Biochemist: The target is a PIN domain-like nucleic acid-binding protein from Kosmotoga, possibly just one domain of it. Its site is a patch of helices and loops, and the design is a 63-residue minibinder.

Target sequence: MFILDNTVLSNFFTIQNIDLLSKILENNVIVPSFVRDEFYMTKRHSEVSLPFPLQEIESSNFELFKRSFYASSYRGLHDGEISCIYLAAIKYVNSTILTDDKLARKYCKDFGIEVHGSVYILALGVIKNLITESCAELYLAKMKQKGFWLNENITVSAVLKNIKLKK

Starting binder: MKRRIIVDKEDNEIYARDEDGNEDLLISRKVSKIETRGNVVFLFDEDGDFVILFEKDDELVIR

The predicted pose of the binder on its target:
């Protein structure tokens, strides 16, 4: 199962194609309530309805989780990101978190949680024959133009090779 | 900073002890299960409910 963070939602909003995100992930995805709330804090985002199942977070258990999370060395994440880690660690073990936040990805690895970003999702779209590789590269270019930060020249082609090598 | 996480099964208390010998009660809960995932240790109660997490580099002591 996939658990969506706000960074991925924002990237697919930016390319004006949250529908594509939904098609790629199919019925194997949830959005934590904190992530939905974070997404809709941006005024422009109110123009779209998110087509993903919402996962409500039980407040007392989440606050308990956050307390020991902060008491450890895990700092600098928003509640949306922490709620993704909470769900993957406690409720939906073996789920994959989808986020582009560098710190969130680092912490996921520390928790032994599988984590991927928007480029991986585009590569999945190519594997599923929903978009061509050239179309996926165009979407990635649009994300970069609108402020998606990559430290390297990461391409959909490179991520596709990595996915095939893992199989 | 490394610390010692002490699980007192007789009193159902979990506390941290630092290098200077200071002790802080973290939570009063019964612990039945310990799981390590990546670099994180999770403690659960007998109902399978989450109790606390801490980093693997912290020293776990059960007494």
């Amino acid at each position: 199962m996939f658990i969506l963070d706000n960074t991925v939602l924002s990237n697919f909003f930016t390319i004006q194609n949250i529908d594509l995100l939904s098609k790629i992930l199919e019925n194997n995805v949830i959005v934590p309530s904190f992530v939905r709330d974070e997404f809709y804090m941006t005024k422009r985002h109110s123009e779209v309805s998110l087509p993903f199942p919402l996962q409500e977070i039980e407040s007392s258990n989440f606050e308990l989780f956050k307390r020991s999370f902060y008491a450890s060395s895990y700092r600098g994440l928003h509640d949306g990101e922490i709620s993704c880690i909470y769900l993957a660690a406690i409720k939906y073990v073996n789920s994959t978190i989808l986020t582009d936040d560098k710190l969130a990805r680092k912490y996921c690895k520390d928790f032994g949680i599988e984590v991927h970003g928007s480029v991986y999702i585009l590569a999945l779209g190519v594997i599923k024959n929903l978009i061509t590789e050239s179309c996926a590269e165009l979407y990635l270019a649009k994300m970069k133009q609108k402020g998606f930060w990559l430290n390297e020249n990461i391409t959909v082609s490179a991520v596709l090779k990595n996915i095939k090598l893992k199989k | 900073m490394k610390r010692r996480i002490i699980v007192d099964k007789e009193d159902n208390e979990i506390y941290a002890r630092d290098e200077d010998g200071n002790e802080d009660l973290l939570i009063s809960r019964k612990v039945s299960k310990i799981e390590t995932r990546g670099n994180v240790v999770f403690l659960f109660d007998e109902d399978g409910d989450f109790v606390i997490l801490f980093e693997k580099d912290d020293e776990l002591v059960i007494r």

How do they meet?

Structural biologist: The binder's Val40, Phe42, Phe44, Phe50 and Leu53 cover a hydrophobic surface formed by the target's Leu64, Phe65, Tyr74, Ile90 and Phe111, with polar contacts around it. All structures and binding effects here come from computation, not measurement.

Biochemist: What does the binder mutant p.Leu25Phe+p.Asp58Ser do? Neither old residue touches the target steadily.

Structural biologist: The modelled interaction gets stronger, and this becomes the baseline. The new residues make no steady contact either, so the cause is unclear. Elsewhere, binder Arg3 settles against target Ala71, and binder Glu55 loses a hydrogen bond to target Ser73.

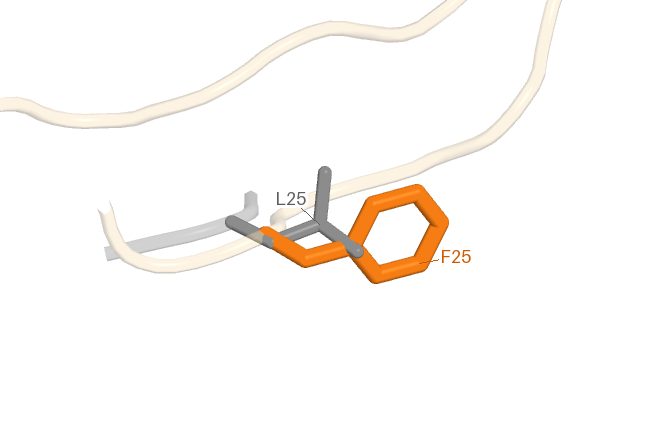
The p.Leu25Phe edit, with the old side chain gray and the new one orange; target residues, blue in these close-ups, are too distant to appear here. In every panel, a dashed line is a polar contact in that particular model; the text goes by what most predictions agree on, which may be fewer bonds.

Biochemist: And p.Arg37Gln+p.Ile52Val? Arg37 hydrogen-bonds to the backbone of target Ala89, while Ile52 grazes target Ser68.

Structural biologist: That weakens the modelled interaction, so the baseline stays. Gln37 bonds to the target's Phe111 backbone instead, Val52 still grazes Ser68, and binder Arg3 leaves Ala71. Glutamine may lack arginine's reach, though neither edit is isolated.

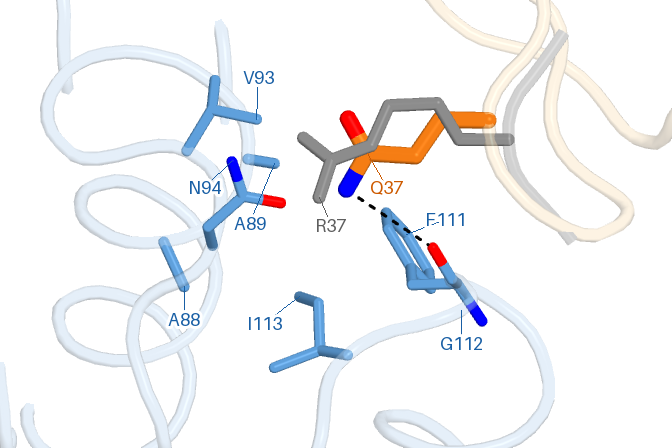
The p.Arg37Gln edit near target Ala89, Val93 and Phe111.

Biochemist: In p.Ile27Val+p.Leu53Arg, Ile27 starts against target Leu64. Leu53 contacts target Phe65, Ser68 and Phe111, and its backbone bonds to Ser68 and Ser72.

Structural biologist: The modelled interaction gets far weaker, and the mutant is dropped. No reliable binding arrangement emerges. Burying arginine's charge among aromatic rings is the likely problem.

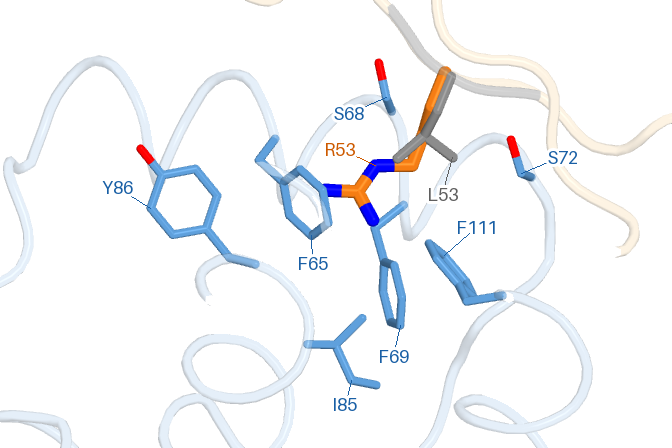
The p.Leu53Arg edit, overlaid on the baseline pose, with target Phe65, Phe69 and Phe111.

Biochemist: What about p.Arg37Tyr+p.Glu55Asp? Arg37 has its bond to target Ala89, and Glu55 lies against target Ser72 and Tyr74, near the similarly charged Asp110.

Structural biologist: We keep the baseline, as the modelled interaction is much weaker. The binder's placement becomes uncertain. A rigid ring may be unable to replace arginine's flexible hydrogen-bond donor, and aspartate retains the negative charge.

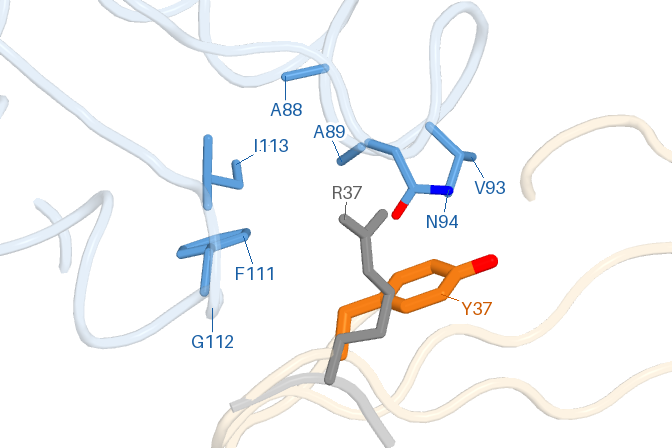
The p.Arg37Tyr edit beside target Ala89, Val93 and Phe111.

Biochemist: Take p.Ile27Val+p.Glu55Thr, changing the residues against target Leu64 and against target Ser72 and Tyr74.

Structural biologist: The modelled interaction is essentially unchanged, as is the baseline. Val27 loses steady contact, while Thr55 still meets Tyr74 with no charge to repel target Asp110. That relief may offset the lost packing.

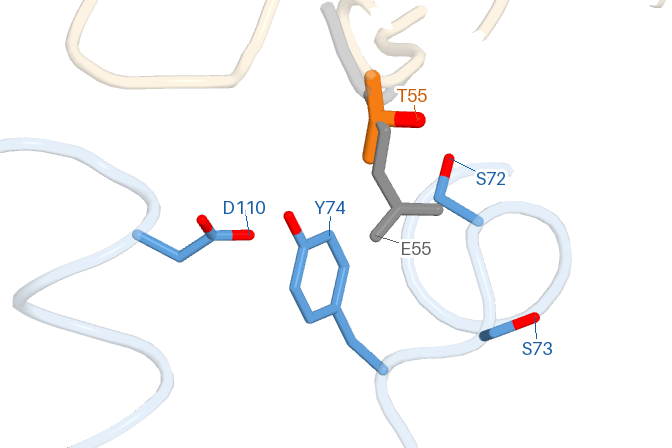
The p.Glu55Thr edit with target Ser72, Tyr74 and Asp110.

Biochemist: How does p.Arg3Lys+p.Leu26Lys fare? Arg3 rests on target Ala71, and Leu26 brushes target Arg67.

Structural biologist: Its modelled interaction is weaker, so it is set aside. Lys3 trades packing for a hydrogen bond to Ala71's backbone, Lys26 brushes Arg67, and binder Ile27 leaves target Leu64. The lost packing could be responsible, as could placing a positive charge near Arg67.

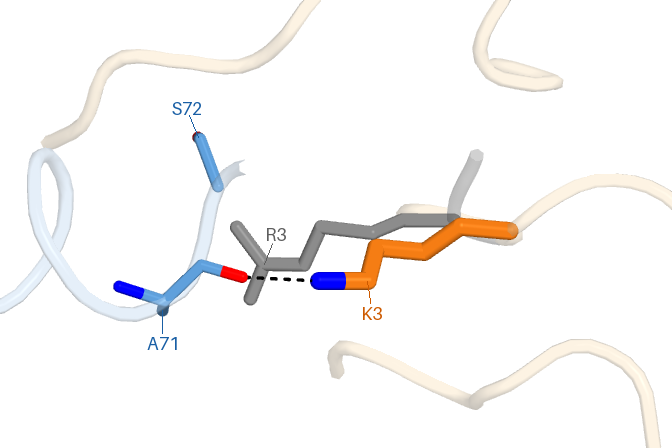
The p.Arg3Lys edit next to target Ala71 and Ser72.

Biochemist: Consider p.Arg37Trp+p.Val40Glu. Arg37 bonds to target Ala89, and Val40 nestles against target Tyr74 and Phe111.

Structural biologist: A large drop in modelled strength leaves the baseline in place. The binder finds no dependable position. Glutamate would bring charge into an aromatic patch near target Asp110, while tryptophan is a bulky substitute for arginine. Either could be responsible.

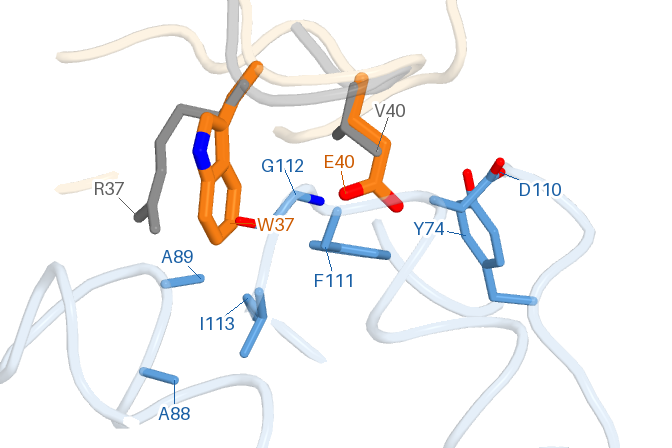
The p.Arg37Trp and p.Val40Glu edits, overlaid on the baseline pose, with target Tyr74, Ala89, Asp110 and Phe111.

Biochemist: And p.Leu26Asp+p.Phe42Val? Leu26 skims target Arg67, whereas Phe42 contacts target Ala89, Ile90 and Phe111.

Structural biologist: The modelled interaction holds about level, and the baseline stands. Asp26 has no steady contact, and Val42 only skims Ile90. Binder Arg37 now lies against Ala89 and Phe111, and binder Phe25 against Arg67, perhaps compensating for the missing ring.

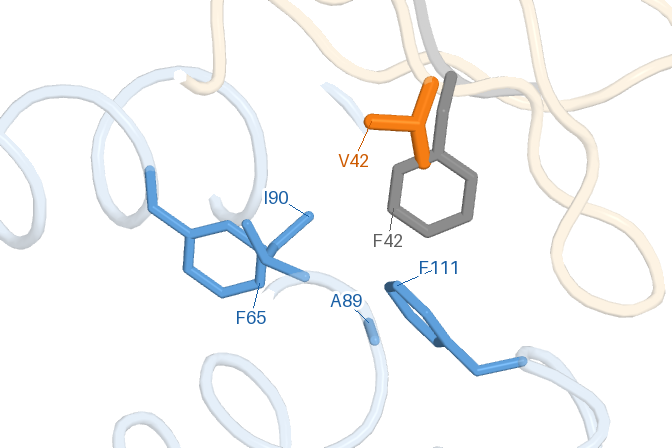
The p.Phe42Val edit with target Phe65, Ala89, Ile90 and Phe111.

Biochemist: With p.Arg3Lys+p.Leu53Ile, we change the residue on target Ala71 and the one against target Phe65, Ser68 and Phe111.

Structural biologist: The modelled interaction weakens sharply, and neither edit is kept. The complex cannot be placed with confidence. Isoleucine is as hydrophobic as leucine but branches nearer the backbone, so shape may matter here. Lys3 may contribute too.

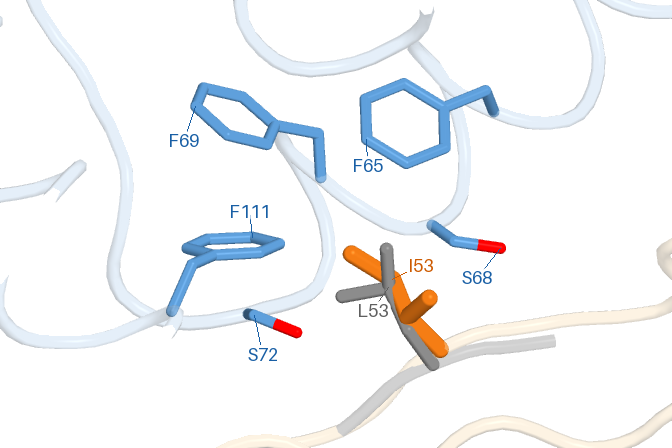
The p.Leu53Ile edit among target Phe65, Ser68, Phe69 and Phe111.

Biochemist: What happens with p.Asn39Leu+p.Ile52Ala? Asn39 lies against target Asp110, bonding through both backbone and side chain. Ile52 just reaches target Ser68.

Structural biologist: This mutant has a weaker modelled interaction and is discarded. Leu39 keeps the backbone bond and packing, but cannot hydrogen-bond through its side chain. Ala52 still just reaches Ser68. I suspect Asp110 prefers a polar partner.

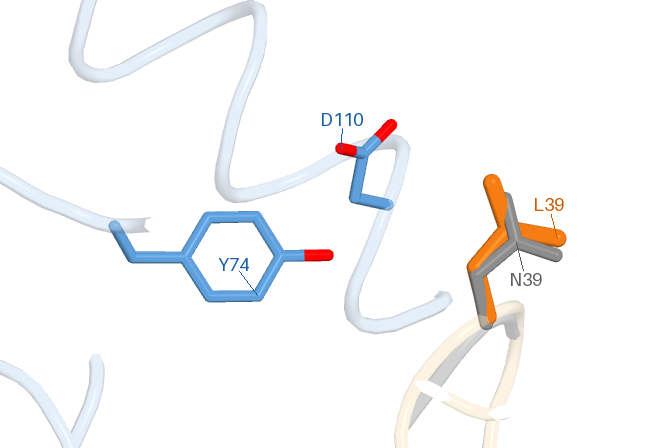
The p.Asn39Leu edit near target Tyr74 and Asp110.

Biochemist: Then p.Leu26Glu+p.Asn39His, where Leu26 grazes target Arg67 and Asn39 bonds to target Asp110?

Structural biologist: The baseline stays, because the modelled interaction gets weaker. Glu26 forms no salt bridge with Arg67. His39 retains the backbone bond and packing but lacks the side-chain bond, suggesting that polarity without suitable geometry is insufficient. Binder Ile27 also leaves target Leu64.

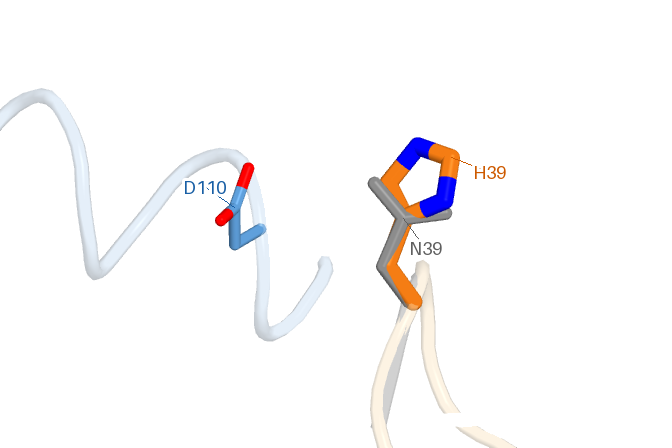
The p.Asn39His edit facing target Asp110.

Biochemist: How about p.Ile27Val+p.Val40Ile? Ile27 contacts target Leu64, and Val40 contacts target Tyr74 and Phe111.

Structural biologist: Modelled binding weakens, so the pair is not adopted. Ile40 keeps both aromatic partners, but Val27 hardly reaches Leu64, and binder Asn39 loses its packing and side-chain bond with target Asp110. Those losses may account for it.

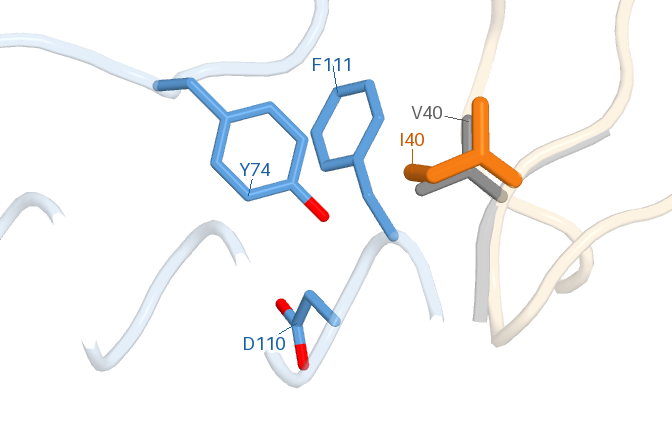
The p.Val40Ile edit with target Tyr74, Asp110 and Phe111.

Biochemist: Now p.Glu19Arg+p.Ile27Thr+p.Arg37Thr+p.Gly38Arg. Glu19 has no steady contact, Ile27 meets target Leu64, and Arg37 bonds to target Ala89. Gly38 skims target Asp110, Phe111 and Gly112.

Structural biologist: The modelled interaction is far weaker, and all four edits are dropped. No trustworthy arrangement appears. Thr37 is probably too short for arginine's bond, and Arg38 may crowd a close approach, but the effects cannot be separated.

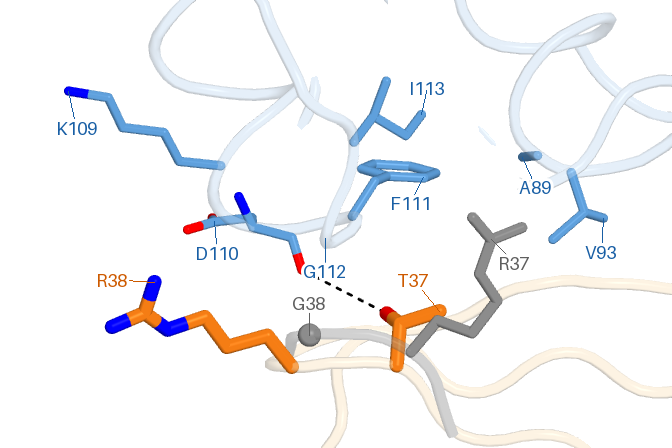
The p.Arg37Thr and p.Gly38Arg edits near target Ala89, Asp110, Phe111 and Gly112.

Biochemist: What of p.Leu26Tyr+p.Asn39Lys+p.Val40Ile+p.Glu55Lys? Leu26 brushes target Arg67, Asn39 bonds to target Asp110, and Val40 meets target Tyr74 and Phe111. Glu55 rests on target Ser72 and Tyr74, near Asp110.

Structural biologist: Together they strengthen the modelled interaction and enter the baseline. Lys39 forms a salt bridge with Asp110 and keeps the backbone bond. Lys55 lies against Tyr74 and bonds to Ser72's backbone. Tyr26's backbone bonds to Arg67, Ile40 retains both partners, and binder Phe25 gains packing on target Leu64 and Arg67. Replacing repulsion with attraction around Asp110 is a plausible explanation, although no single edit can claim the gain.

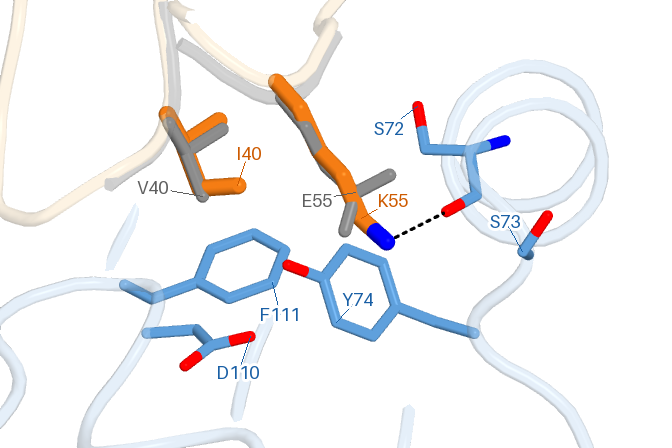
The p.Glu55Lys and p.Val40Ile edits with target Ser72, Tyr74, Asp110 and Phe111.

Biochemist: And p.Phe50Ile+p.Leu53Trp? Phe50 covers target Leu64, Phe65 and Ile90. Leu53 contacts target Phe65, Ser68 and Phe111, with a backbone bond to Ser68.

Structural biologist: Modelled strength falls steeply, so the baseline is retained. The binder's position is unresolved. Tryptophan probably overfills leucine's space, while isoleucine may cover less surface than the phenyl ring.

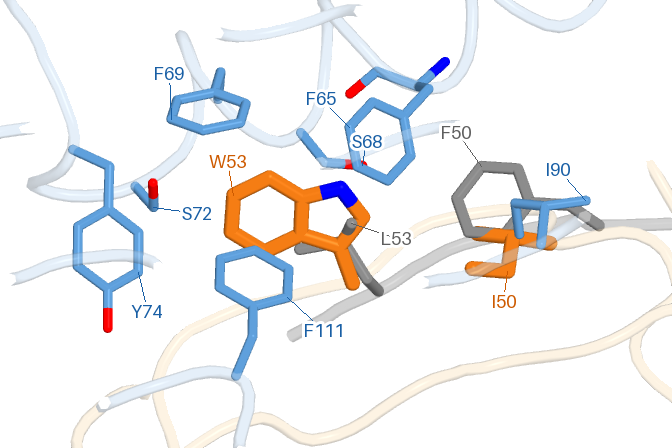
The p.Leu53Trp and p.Phe50Ile edits with target Phe65, Phe69, Ile90 and Phe111.

Biochemist: What does p.Lys9His+p.Ile52Ala do? Lys9 has no steady contact, and Ile52 grazes target Ser68.

Structural biologist: It makes the modelled interaction stronger, and both edits join the baseline. His9 and Ala52 add no contacts themselves. However, binder Leu53 reaches target Phe69, Arg3 bonds to target Ala71's backbone, and Phe25 trades target Leu64 for Ala71. A smaller residue 52 might let the binder settle, but alanine also appears in the weaker Leu39 mutant, so any benefit may depend on context.

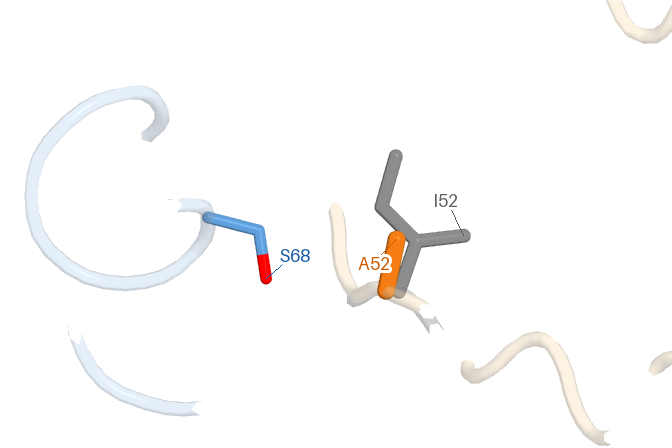
The p.Ile52Ala edit beside target Ser68.

Biochemist: Take p.Arg3Asn+p.Ile27Val. Arg3 lies on target Ala71 and bonds to its backbone and to target Ser72. Ile27 meets target Leu64.

Structural biologist: The modelled interaction becomes much weaker, and the mutant is dropped. Val27 still meets Leu64, but Asn3 only brushes Ala71 and makes neither bond. That points toward the loss of arginine's reach, without isolating it.

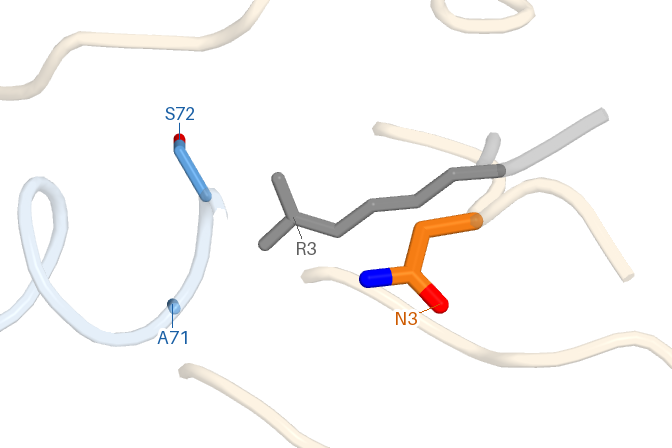
The p.Arg3Asn edit with target Ala71 and Ser72.

Biochemist: And p.Ile14Val+p.Arg17Tyr, where neither old residue steadily touches the target?

Structural biologist: There is little change in the modelled interaction, so the baseline remains. Neither replacement makes steady contact, which may explain the tolerance, although binder Arg3 loses its bond to target Ala71's backbone.

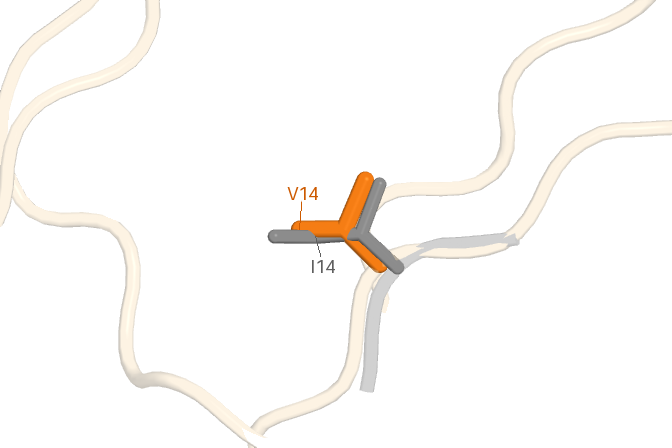
The p.Ile14Val edit, with no target residue close enough to draw.

Biochemist: How does p.Arg29Tyr+p.Gly38Leu+p.Phe50Tyr+p.Ala52Arg fare? Arg29 grazes target Leu64, Gly38 skims target Asp110 through Gly112, and Ala52 brushes target Ser68. Phe50 covers target Leu64, Phe65 and Ile90.

Structural biologist: Its modelled interaction is far weaker, and nothing carries forward. No credible placement emerges. Larger residues at 38 and 52 may crowd the interface, and Tyr50 would add a hydroxyl to a hydrophobic patch.

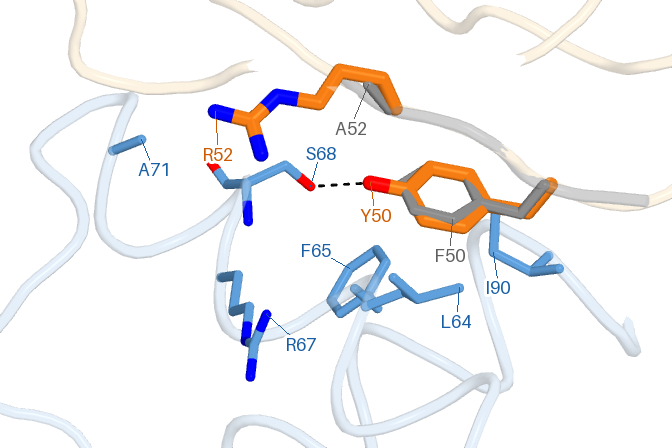
The p.Phe50Tyr and p.Ala52Arg edits near target Leu64, Phe65, Ser68 and Ile90.

Biochemist: Which design comes out best overall?

Structural biologist: The baseline carrying p.Lys9His+p.Leu25Phe+p.Leu26Tyr+p.Asn39Lys+p.Val40Ile+p.Ile52Ala+p.Glu55Lys+p.Asp58Ser. Its modelled interaction is far stronger than the starting binder's, and its interface is predicted with confidence.

Final binder: MKRRIIVDHEDNEIYARDEDGNEDFYISRKVSKIETRGKIVFLFDEDGDFVALFKKDSELVIR

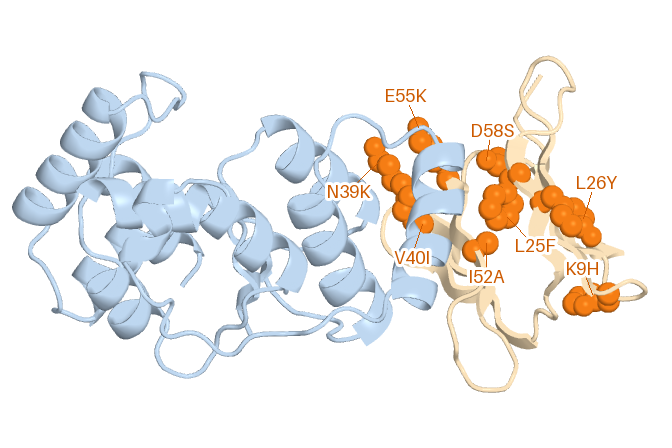
The whole final complex, with the target pale blue, the binder pale orange, and side chains differing from the start shown as orange spheres.

Biochemist: So what does this target want from a binder?

Structural biologist: The predictions favor a closely fitted hydrophobic center. Binder Leu53 meets target Phe65, Phe69 and Phe111, with backbone bonds to Ser68 and Ser72. Binder Phe50, Ile27 and Ile40 cover target Leu64, Ile90 and Tyr74 between them. Binder Phe42 and Phe44 add packing on Ile90, though valine at 42 is tolerated in one pairing.

Around that center, they favor long, positive side chains: binder Arg3 at target Ala71 and Ser72, Arg37 at target Ala89's backbone, Lys39 at target Asp110, and Lys55 against target Tyr74. The binder's aromatic residues 25 and 26 sit by target Arg67, and positions 38 and 52 appear to suit small residues.

Since every mutant combines edits, each preference is an inference. With that caution, the predictions argue against replacing binder Arg3, Arg37, Phe50 or Leu53, burying charge in the hydrophobic center, enlarging residues 38 and 52, or putting acidic side chains near the target's Asp110.